# Minibinder design against FliS

The target is the flagellar secretion chaperone FliS from Alphaproteobacteria.

Target sequence: MHMQAVKSYQKTSNQDFIQSASPEQVVHFLLSQLKSELNKLNSCIQNKDMSGKADSMTKVLMNIHVLGTSLDFEKGGVIATNLFQLYEHIRLVSIKASQENNHDILKSALTVASEIEDAWKSLIELSK

Starting binder sequence: MTLKELIKEIAELLKKSGDKEEAFAFLIQAIKIKKFYDDMDEEEQKEVIDYLKDYKKELEEKLQ

Folding the sequences together gives this model.
Amino acid sequence: MHMQAVKSYQKTSNQDFIQSASPEQVVHFLLSQLKSELNKLNSCIQNKDMSGKADSMTKVLMNIHVLGTSLDFEKGGVIATNLFQLYEHIRLVSIKASQENNHDILKSALTVASEIEDAWKSLIELSK
Amino acid sequence: MTLKELIKEIAELLKKSGDKEEAFAFLIQAIKIKKFYDDMDEEEQKEVIDYLKDYKKELEEKLQ
Repeated sequence: MHMQAVKSYQKTSNQDFIQSASPEQVVHFLLSQLKSELNKLNSCIQNKDMSGKADSMTKVLMNIHVLGTSLDFEKGGVIATNLFQLYEHIRLVSIKASQENNHDILKSALTVASEIEDAWKSLIELSK
Repeated sequence: MTLKELIKEIAELLKKSGDKEEAFAFLIQAIKIKKFYDDMDEEEQKEVIDYLKDYKKELEEKLQ
């Protein structure tokens, strides 16, 4: 009934999902979360919600960190390099948008994140 | 032919080829190209377009 009970269950479910999921499913989950938190950040900047901005910015940076540190540059080569540079773009743009309270700056980060997720979804579908 | 149209045509050729890794690599590269393209001067933009046209031609020959 209370939000605490729901949050506790979702936190436990996320841990179980991540440990049992394939590497491709984990990456897709992280990309989906990144896109969601970037949209929340955008809305918080537009609405001047400073608490929500701080919360969403923290989650954006955490998702980017996990995505970036999970890259295998030895096996991924140029693909891993290109992905890292795109994640760096999203990070820097998100910081700038937050510092300047300017959601227009965030548009390229939202576009890049969405396009990476779409490319990843296409890869997963082709694997099947 | 516009940058977006050229990227779309290459993506369709790569789907047809079935080479999943090359298709994904190109899609990620295309995101970078689209991000920086408008900041390039005319000579750099032409070099990008010529590169993509050459790549498309190579894919078409491979798939014949």

All structures and outcomes here come from computation rather than experiment.

## 1. F24A

The starting design is the first parent. F24A replaces Phe24, which lies in binder helix 2 against the target's Ile79, Leu83, Ala119, Trp120 and Leu123. We'd expect binding to be weaker than the parent's. The candidate has no reliable binding position, probably because a methyl group leaves this hydrophobic patch unfilled.

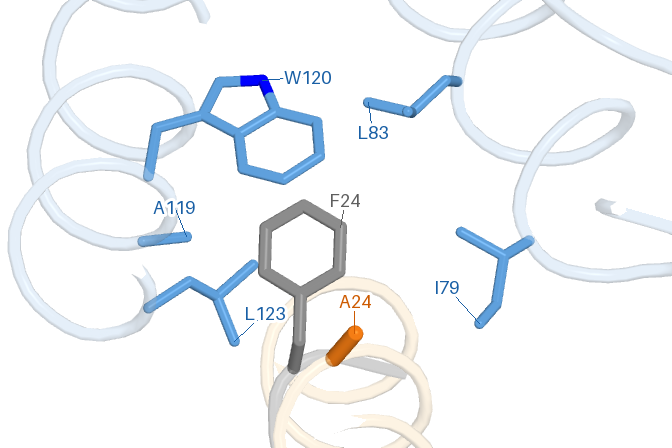
F24A near Ile79, Trp120 and Leu123, with the old side chain gray, the new one orange and target residues blue. In every panel, a dashed line is a polar contact in that particular model; a bond that most other predictions lack is treated as absent in the text.

## 2. I31R

Ile31, further along helix 2, contacts the target's Leu86, Val112, Glu115 and Ile116. Versus the parent, I31R is probably a much weaker binder. Its placement is uncertain. Despite the nearby glutamate, a long charged side chain likely fits poorly among these mostly nonpolar neighbors.

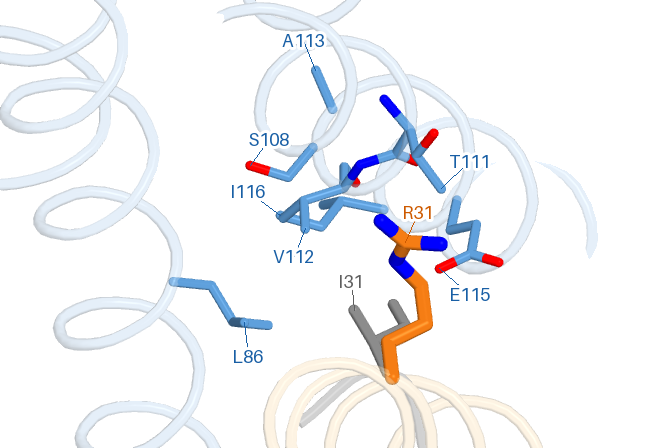
I31R overlaid on the parent's pose, near target Leu86, Val112, Glu115 and Ile116.

## 3. F24L

Leucine replaces the binder's Phe24 in the patch around target Trp120. When F24L is applied, contact with the target should weaken. No dependable pose emerges, suggesting that hydrophobicity is not enough without the ring's size and flat shape.

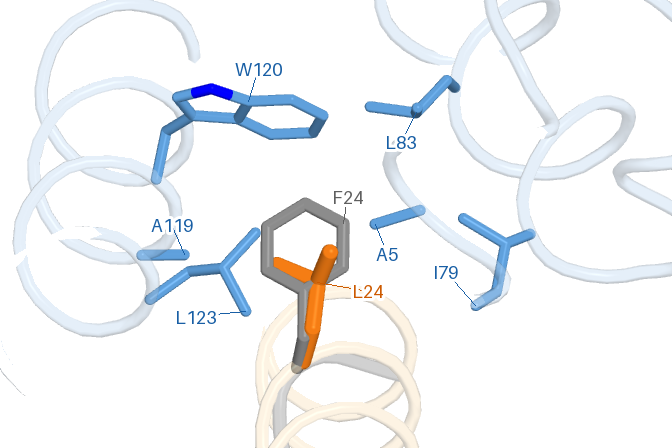
F24L beside target Ile79, Leu83, Trp120 and Leu123.

## 4. K20H and A25E

In helix 2, Lys20 hydrogen-bonds to the backbone of target Leu126 and rests against Leu126 and Ser127, while Ala25 touches Ile79. In silico, the pair should leave affinity about the same, and the parent stays. His20 keeps the Leu126 interactions but loses Ser127, Glu25 still meets Ile79, and binder Ile28 gains Ile116. The interface probably changes too little to matter.

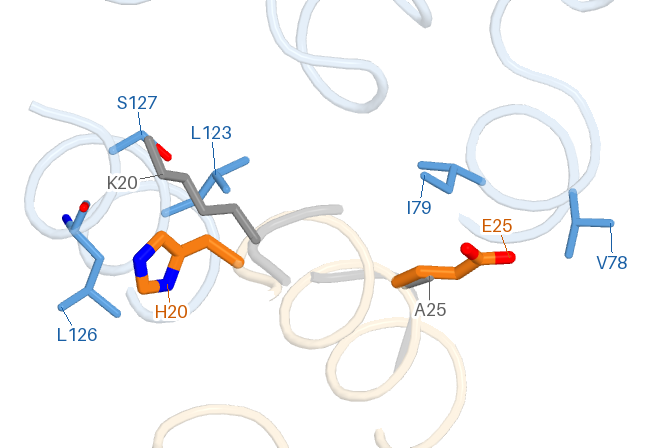
K20H and A25E with target Ile79, Leu126 and Ser127.

## 5. K20R and F24I

These substitutions alter the binder's contact with target Leu126 and Ser127 and its ring beside Trp120. We'd expect weaker binding than the parent's. The candidate cannot be placed with confidence. Loss of the ring is a plausible cause given the earlier Phe24 substitutions, though arginine may contribute.

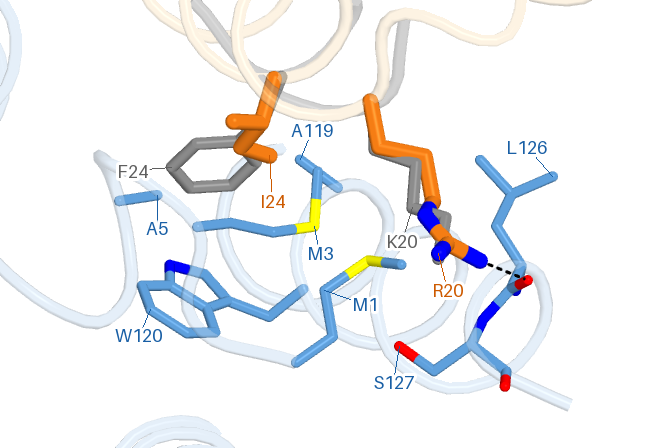
F24I and K20R near target Ala119, Trp120, Leu126 and Ser127.

## 6. K20P and L27K

Proline replaces the Lys20 bonded to target Leu126, and lysine replaces Leu27, which sits against Ala119. Versus the parent, this candidate is probably a far stronger binder, and it becomes the new parent.

Pro20 touches Leu126 without the hydrogen bond, and Lys27 keeps Ala119 while adding a hydrogen bond to Ser122. Binder Lys35 loses its hydrogen bond to His89. Proline may stiffen the start of helix 2, and lysine offers both a nonpolar stem and a polar tip, but their contributions cannot be separated.

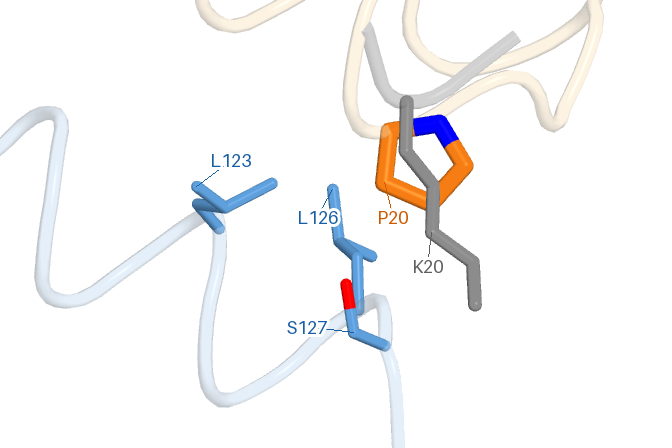
K20P beside target Leu123, Leu126 and Ser127.

## 7. I28T

Ile28, in the middle of binder helix 2, contacts the target's Asn82, Leu83 and Ile116. With I28T, contact should weaken greatly. Thr28 hydrogen-bonds to Asn82 and keeps Leu83, but Ile116 is lost and the binder shifts. The new bond apparently cannot repay the lost hydrophobic packing.

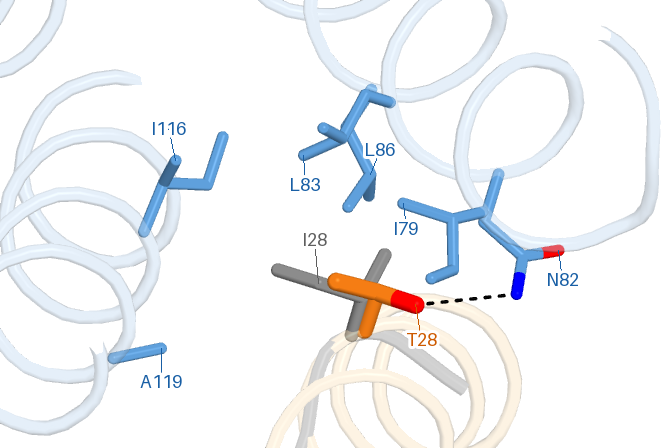
I28T among target Asn82, Leu83 and Ile116.

## 8. I28T and K34L

The same threonine is paired with a substitution of binder Lys34, which forms a salt bridge with target Glu115. In silico, this should lower affinity sharply. Thr28 again bonds to Asn82 and loses Ile116, while Leu34 finds no stable partner. Since I28T is so costly alone, the value of the salt bridge is unclear.

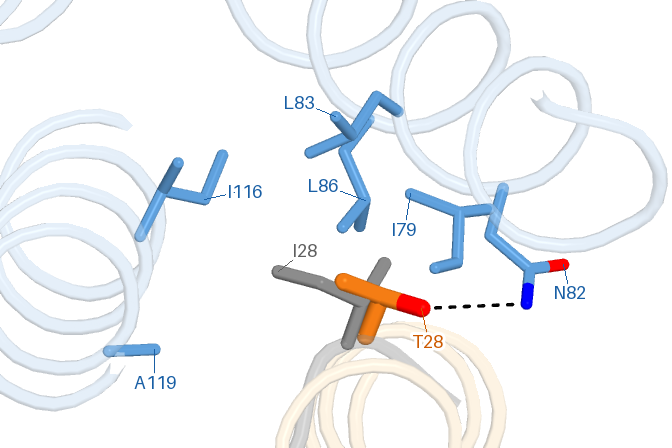
I28T with target Asn82, Leu83, Leu86 and Ile116.

## 9. P20D and F24L

The parent's Pro20 touches target Leu126, and its Phe24 contacts Ile79, Ala119, Trp120 and Leu123. For this candidate, we'd expect far weaker binding. The model settles on no clear pose. F24L was already unfavorable alone, and a charge beside Leu126 may add to the cost.

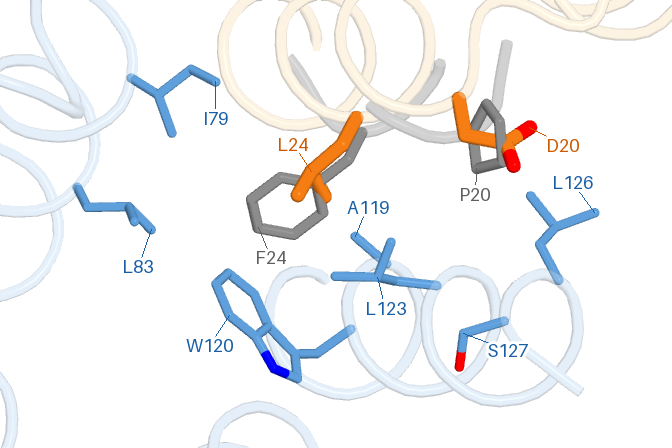
F24L and P20D near target Trp120, Leu123 and Leu126.

## 10. K8E, A11I and A23E

Lys8 and Ala11 lie in binder helix 1 and Ala23 in helix 2, all without persistent target contact. Versus the parent, the candidate is probably the stronger binder, so all three substitutions carry forward. Glu8 and Ile11 make no lasting contact either, and Glu23 only grazes Ser122 and Leu126. The contacts do not explain the gain, although better packing or charge balance within the binder might.

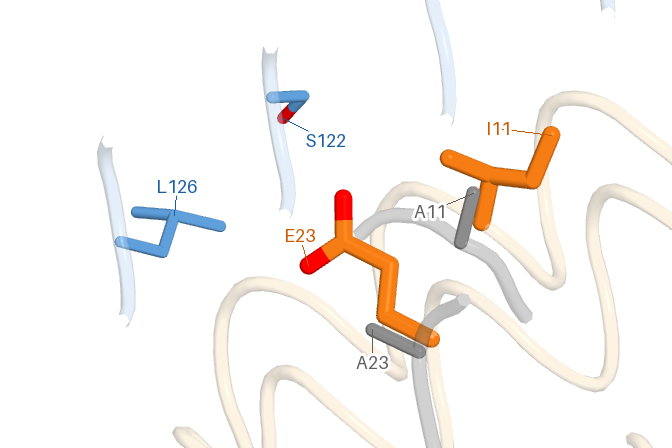
A23E and A11I, with target Ser122 and Leu126.

## 11. P20M, E21Q and I28V

In the parent, Pro20 meets target Leu126, Glu21 brushes Leu123, and Ile28 lies against Asn82 and Leu83. With these substitutions, contact should weaken greatly. The binding position becomes uncertain. Valine may underfill the site, as threonine seemed to, but the other changes could also be responsible.

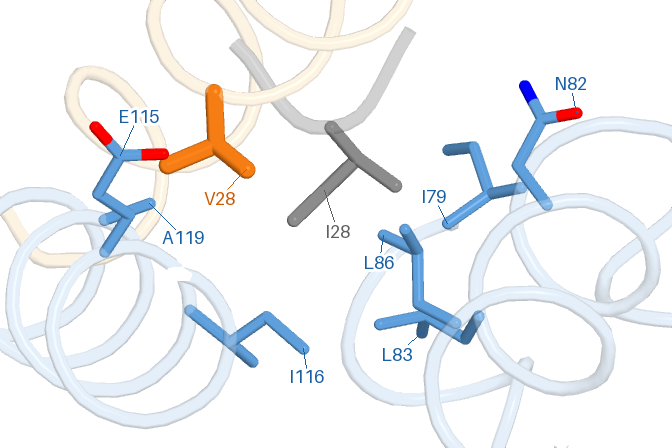
I28V overlaid on the parent's pose, near target Asn82, Leu83 and Ile116.

## 12. E21D and E23K

Both binder glutamates are peripheral, with Glu21 lightly touching target Leu123 and Glu23 skimming Ser122 and Leu126. In silico, the pair should lower affinity. Asp21 still brushes Leu123, while Lys23 reaches only Ser122. Such faint contacts explain little, and the charge reversal or aspartate's lower helix propensity may matter more.

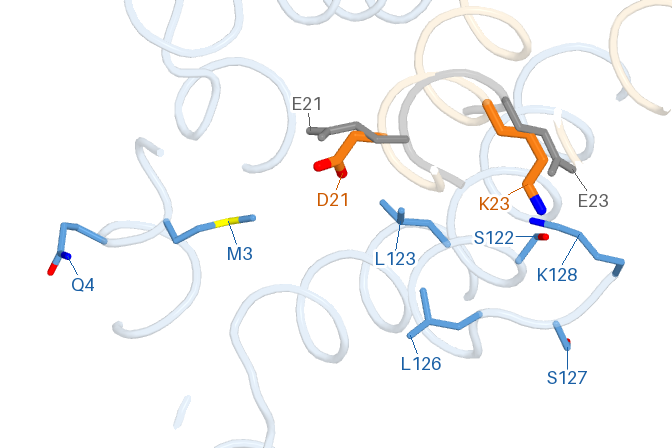
E21D and E23K near target Ser122, Leu123 and Leu126.

## 13. E21D, K32H and K34V

Binder Glu21 grazes target Leu123, Lys32 hydrogen-bonds to Asn82 and Gln85, and Lys34 pairs with Glu115. We'd expect this candidate to bind much more weakly than the parent. It has no trustworthy pose. Histidine may be too short for Lys32's bonds and valine cannot form a salt bridge, though no single substitution can be blamed.

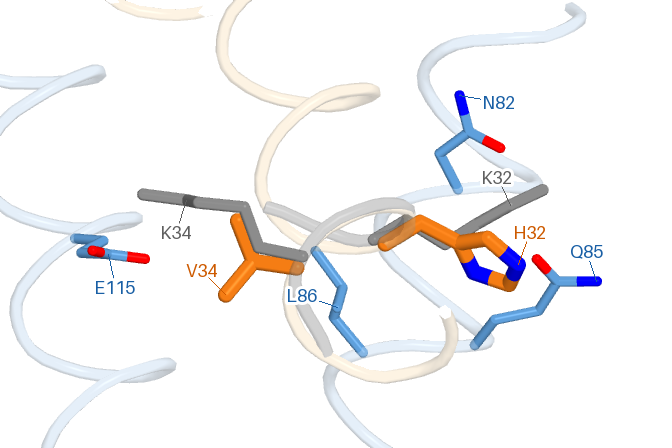
K32H and K34V overlaid on the parent's pose, with target Asn82, Gln85 and Glu115.

## 14. F24M and K34Y

These substitutions replace the binder's ring beside target Trp120 and its charged partner for Glu115. Versus the parent, the candidate is probably far weaker. Its placement is unresolved. Flexible methionine may be a poor stand-in for the ring, and tyrosine lacks lysine's positive charge.

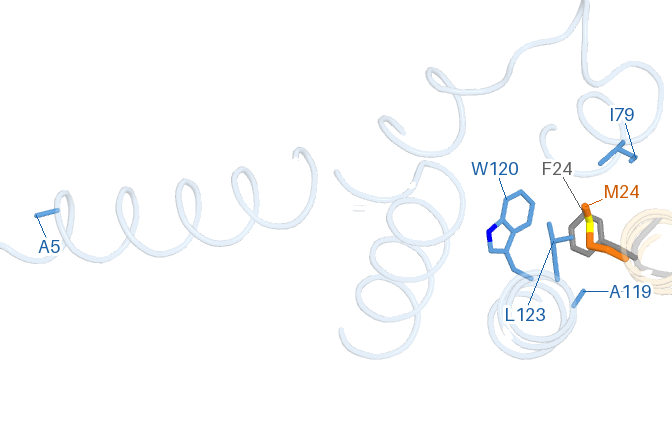
F24M among target Ile79, Ala119, Trp120 and Leu123.

## 15. E23Q, F24M and K32R

The parent's Glu23 skims target Ser122 and Leu126, Phe24 covers the Trp120 patch, and Lys32 bonds to Asn82 and Gln85. When all three are replaced, contact should weaken greatly. No convincing pose is found. E23Q and K32R are fairly conservative, so loss of the ring is the likeliest cause, though it is not isolated here.

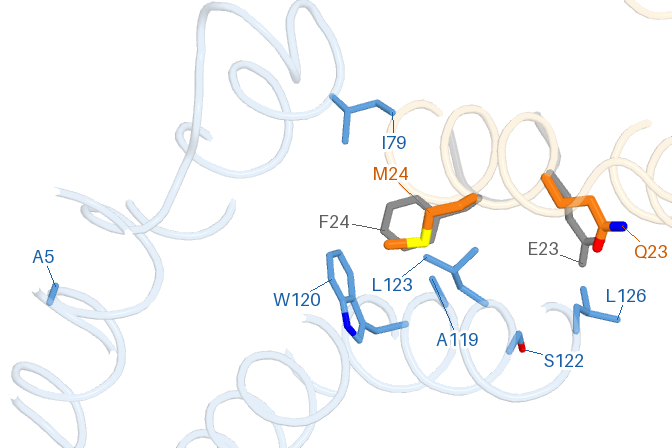
F24M and E23Q near target Trp120, Ser122, Leu123 and Leu126.

## 16. E21D and I28T

This candidate shortens binder Glu21, at the edge of target Leu123, and Ile28, against Asn82 and Leu83. In silico, affinity should fall sharply. The pose is in doubt, and the earlier result for I28T alone suggests that lost hydrophobic bulk is largely responsible.

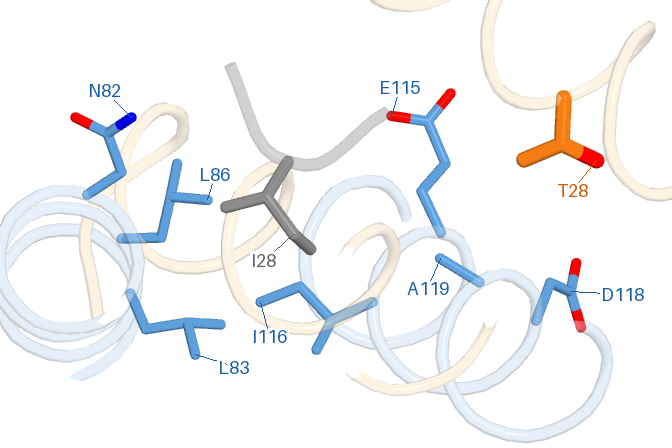
I28T overlaid on the parent's pose, near target Asn82, Leu83 and Leu86.

## 17. K35L

Binder Lys35, in helix 2, rests against target His89 and Ser108 without its original hydrogen bond. For K35L, we'd expect stronger binding than the parent's, and the substitution is kept. Leu35 retains His89 and trades Ser108 for Val112. It probably extends the hydrophobic surface around binder Ile31 while removing a charge that had no partner.

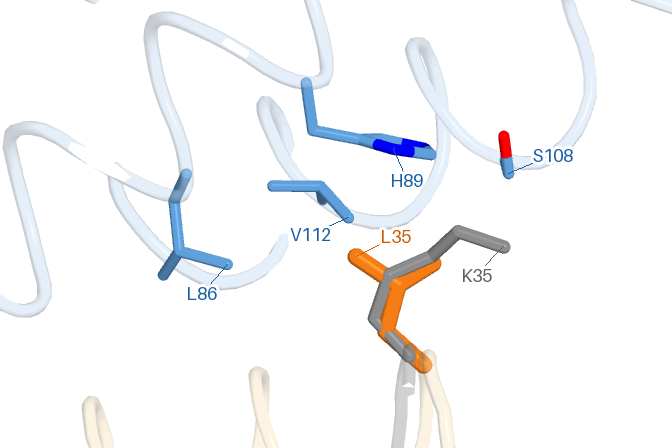
K35L beside target Leu86, His89, Ser108 and Val112.

## Final design

The best design is candidate 17, carrying K8E, A11I, K20P, A23E, L27K and K35L. It has a confidently modeled interface and is predicted to bind far more strongly than the starting design.

Final binder sequence: MTLKELIEEIIELLKKSGDPEEEFAFKIQAIKIKLFYDDMDEEEQKEVIDYLKDYKKELEEKLQ

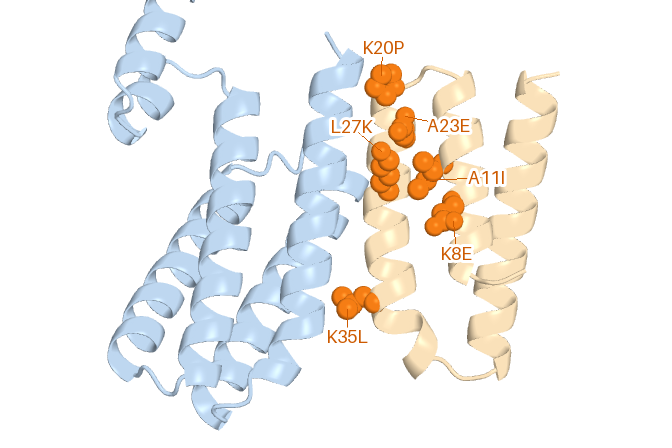
The final complex, with the target pale blue, the binder pale orange and side chains that differ from the start as orange spheres.

## What FliS wants from a binder

The predictions favor a hydrophobic stripe along binder helix 2, laid against the target's helices. It consists of phenylalanine at 24 against Ile79, Ala119, Trp120 and Leu123; isoleucine at 28 against Asn82, Leu83 and Ile116; isoleucine at 31 against Leu86, Val112 and Ile116; and leucine at 35 against His89 and Val112.

Long polar side chains appear to suit the edges, where binder Lys32 bonds to Asn82 and Gln85 and Lys34 pairs with Glu115, although neither was changed alone. Pro20 and Lys27 are favored as a pair. In the final model they rest on target Leu126 and Ala119, and the Ser122 hydrogen bond is no longer evident. Glu8, Ile11 and Glu23 are favored as a group despite little target contact.

The predictions argue against smaller or aliphatic residues at 24, arginine at 31, and threonine at 28, even when it offers a new hydrogen bond.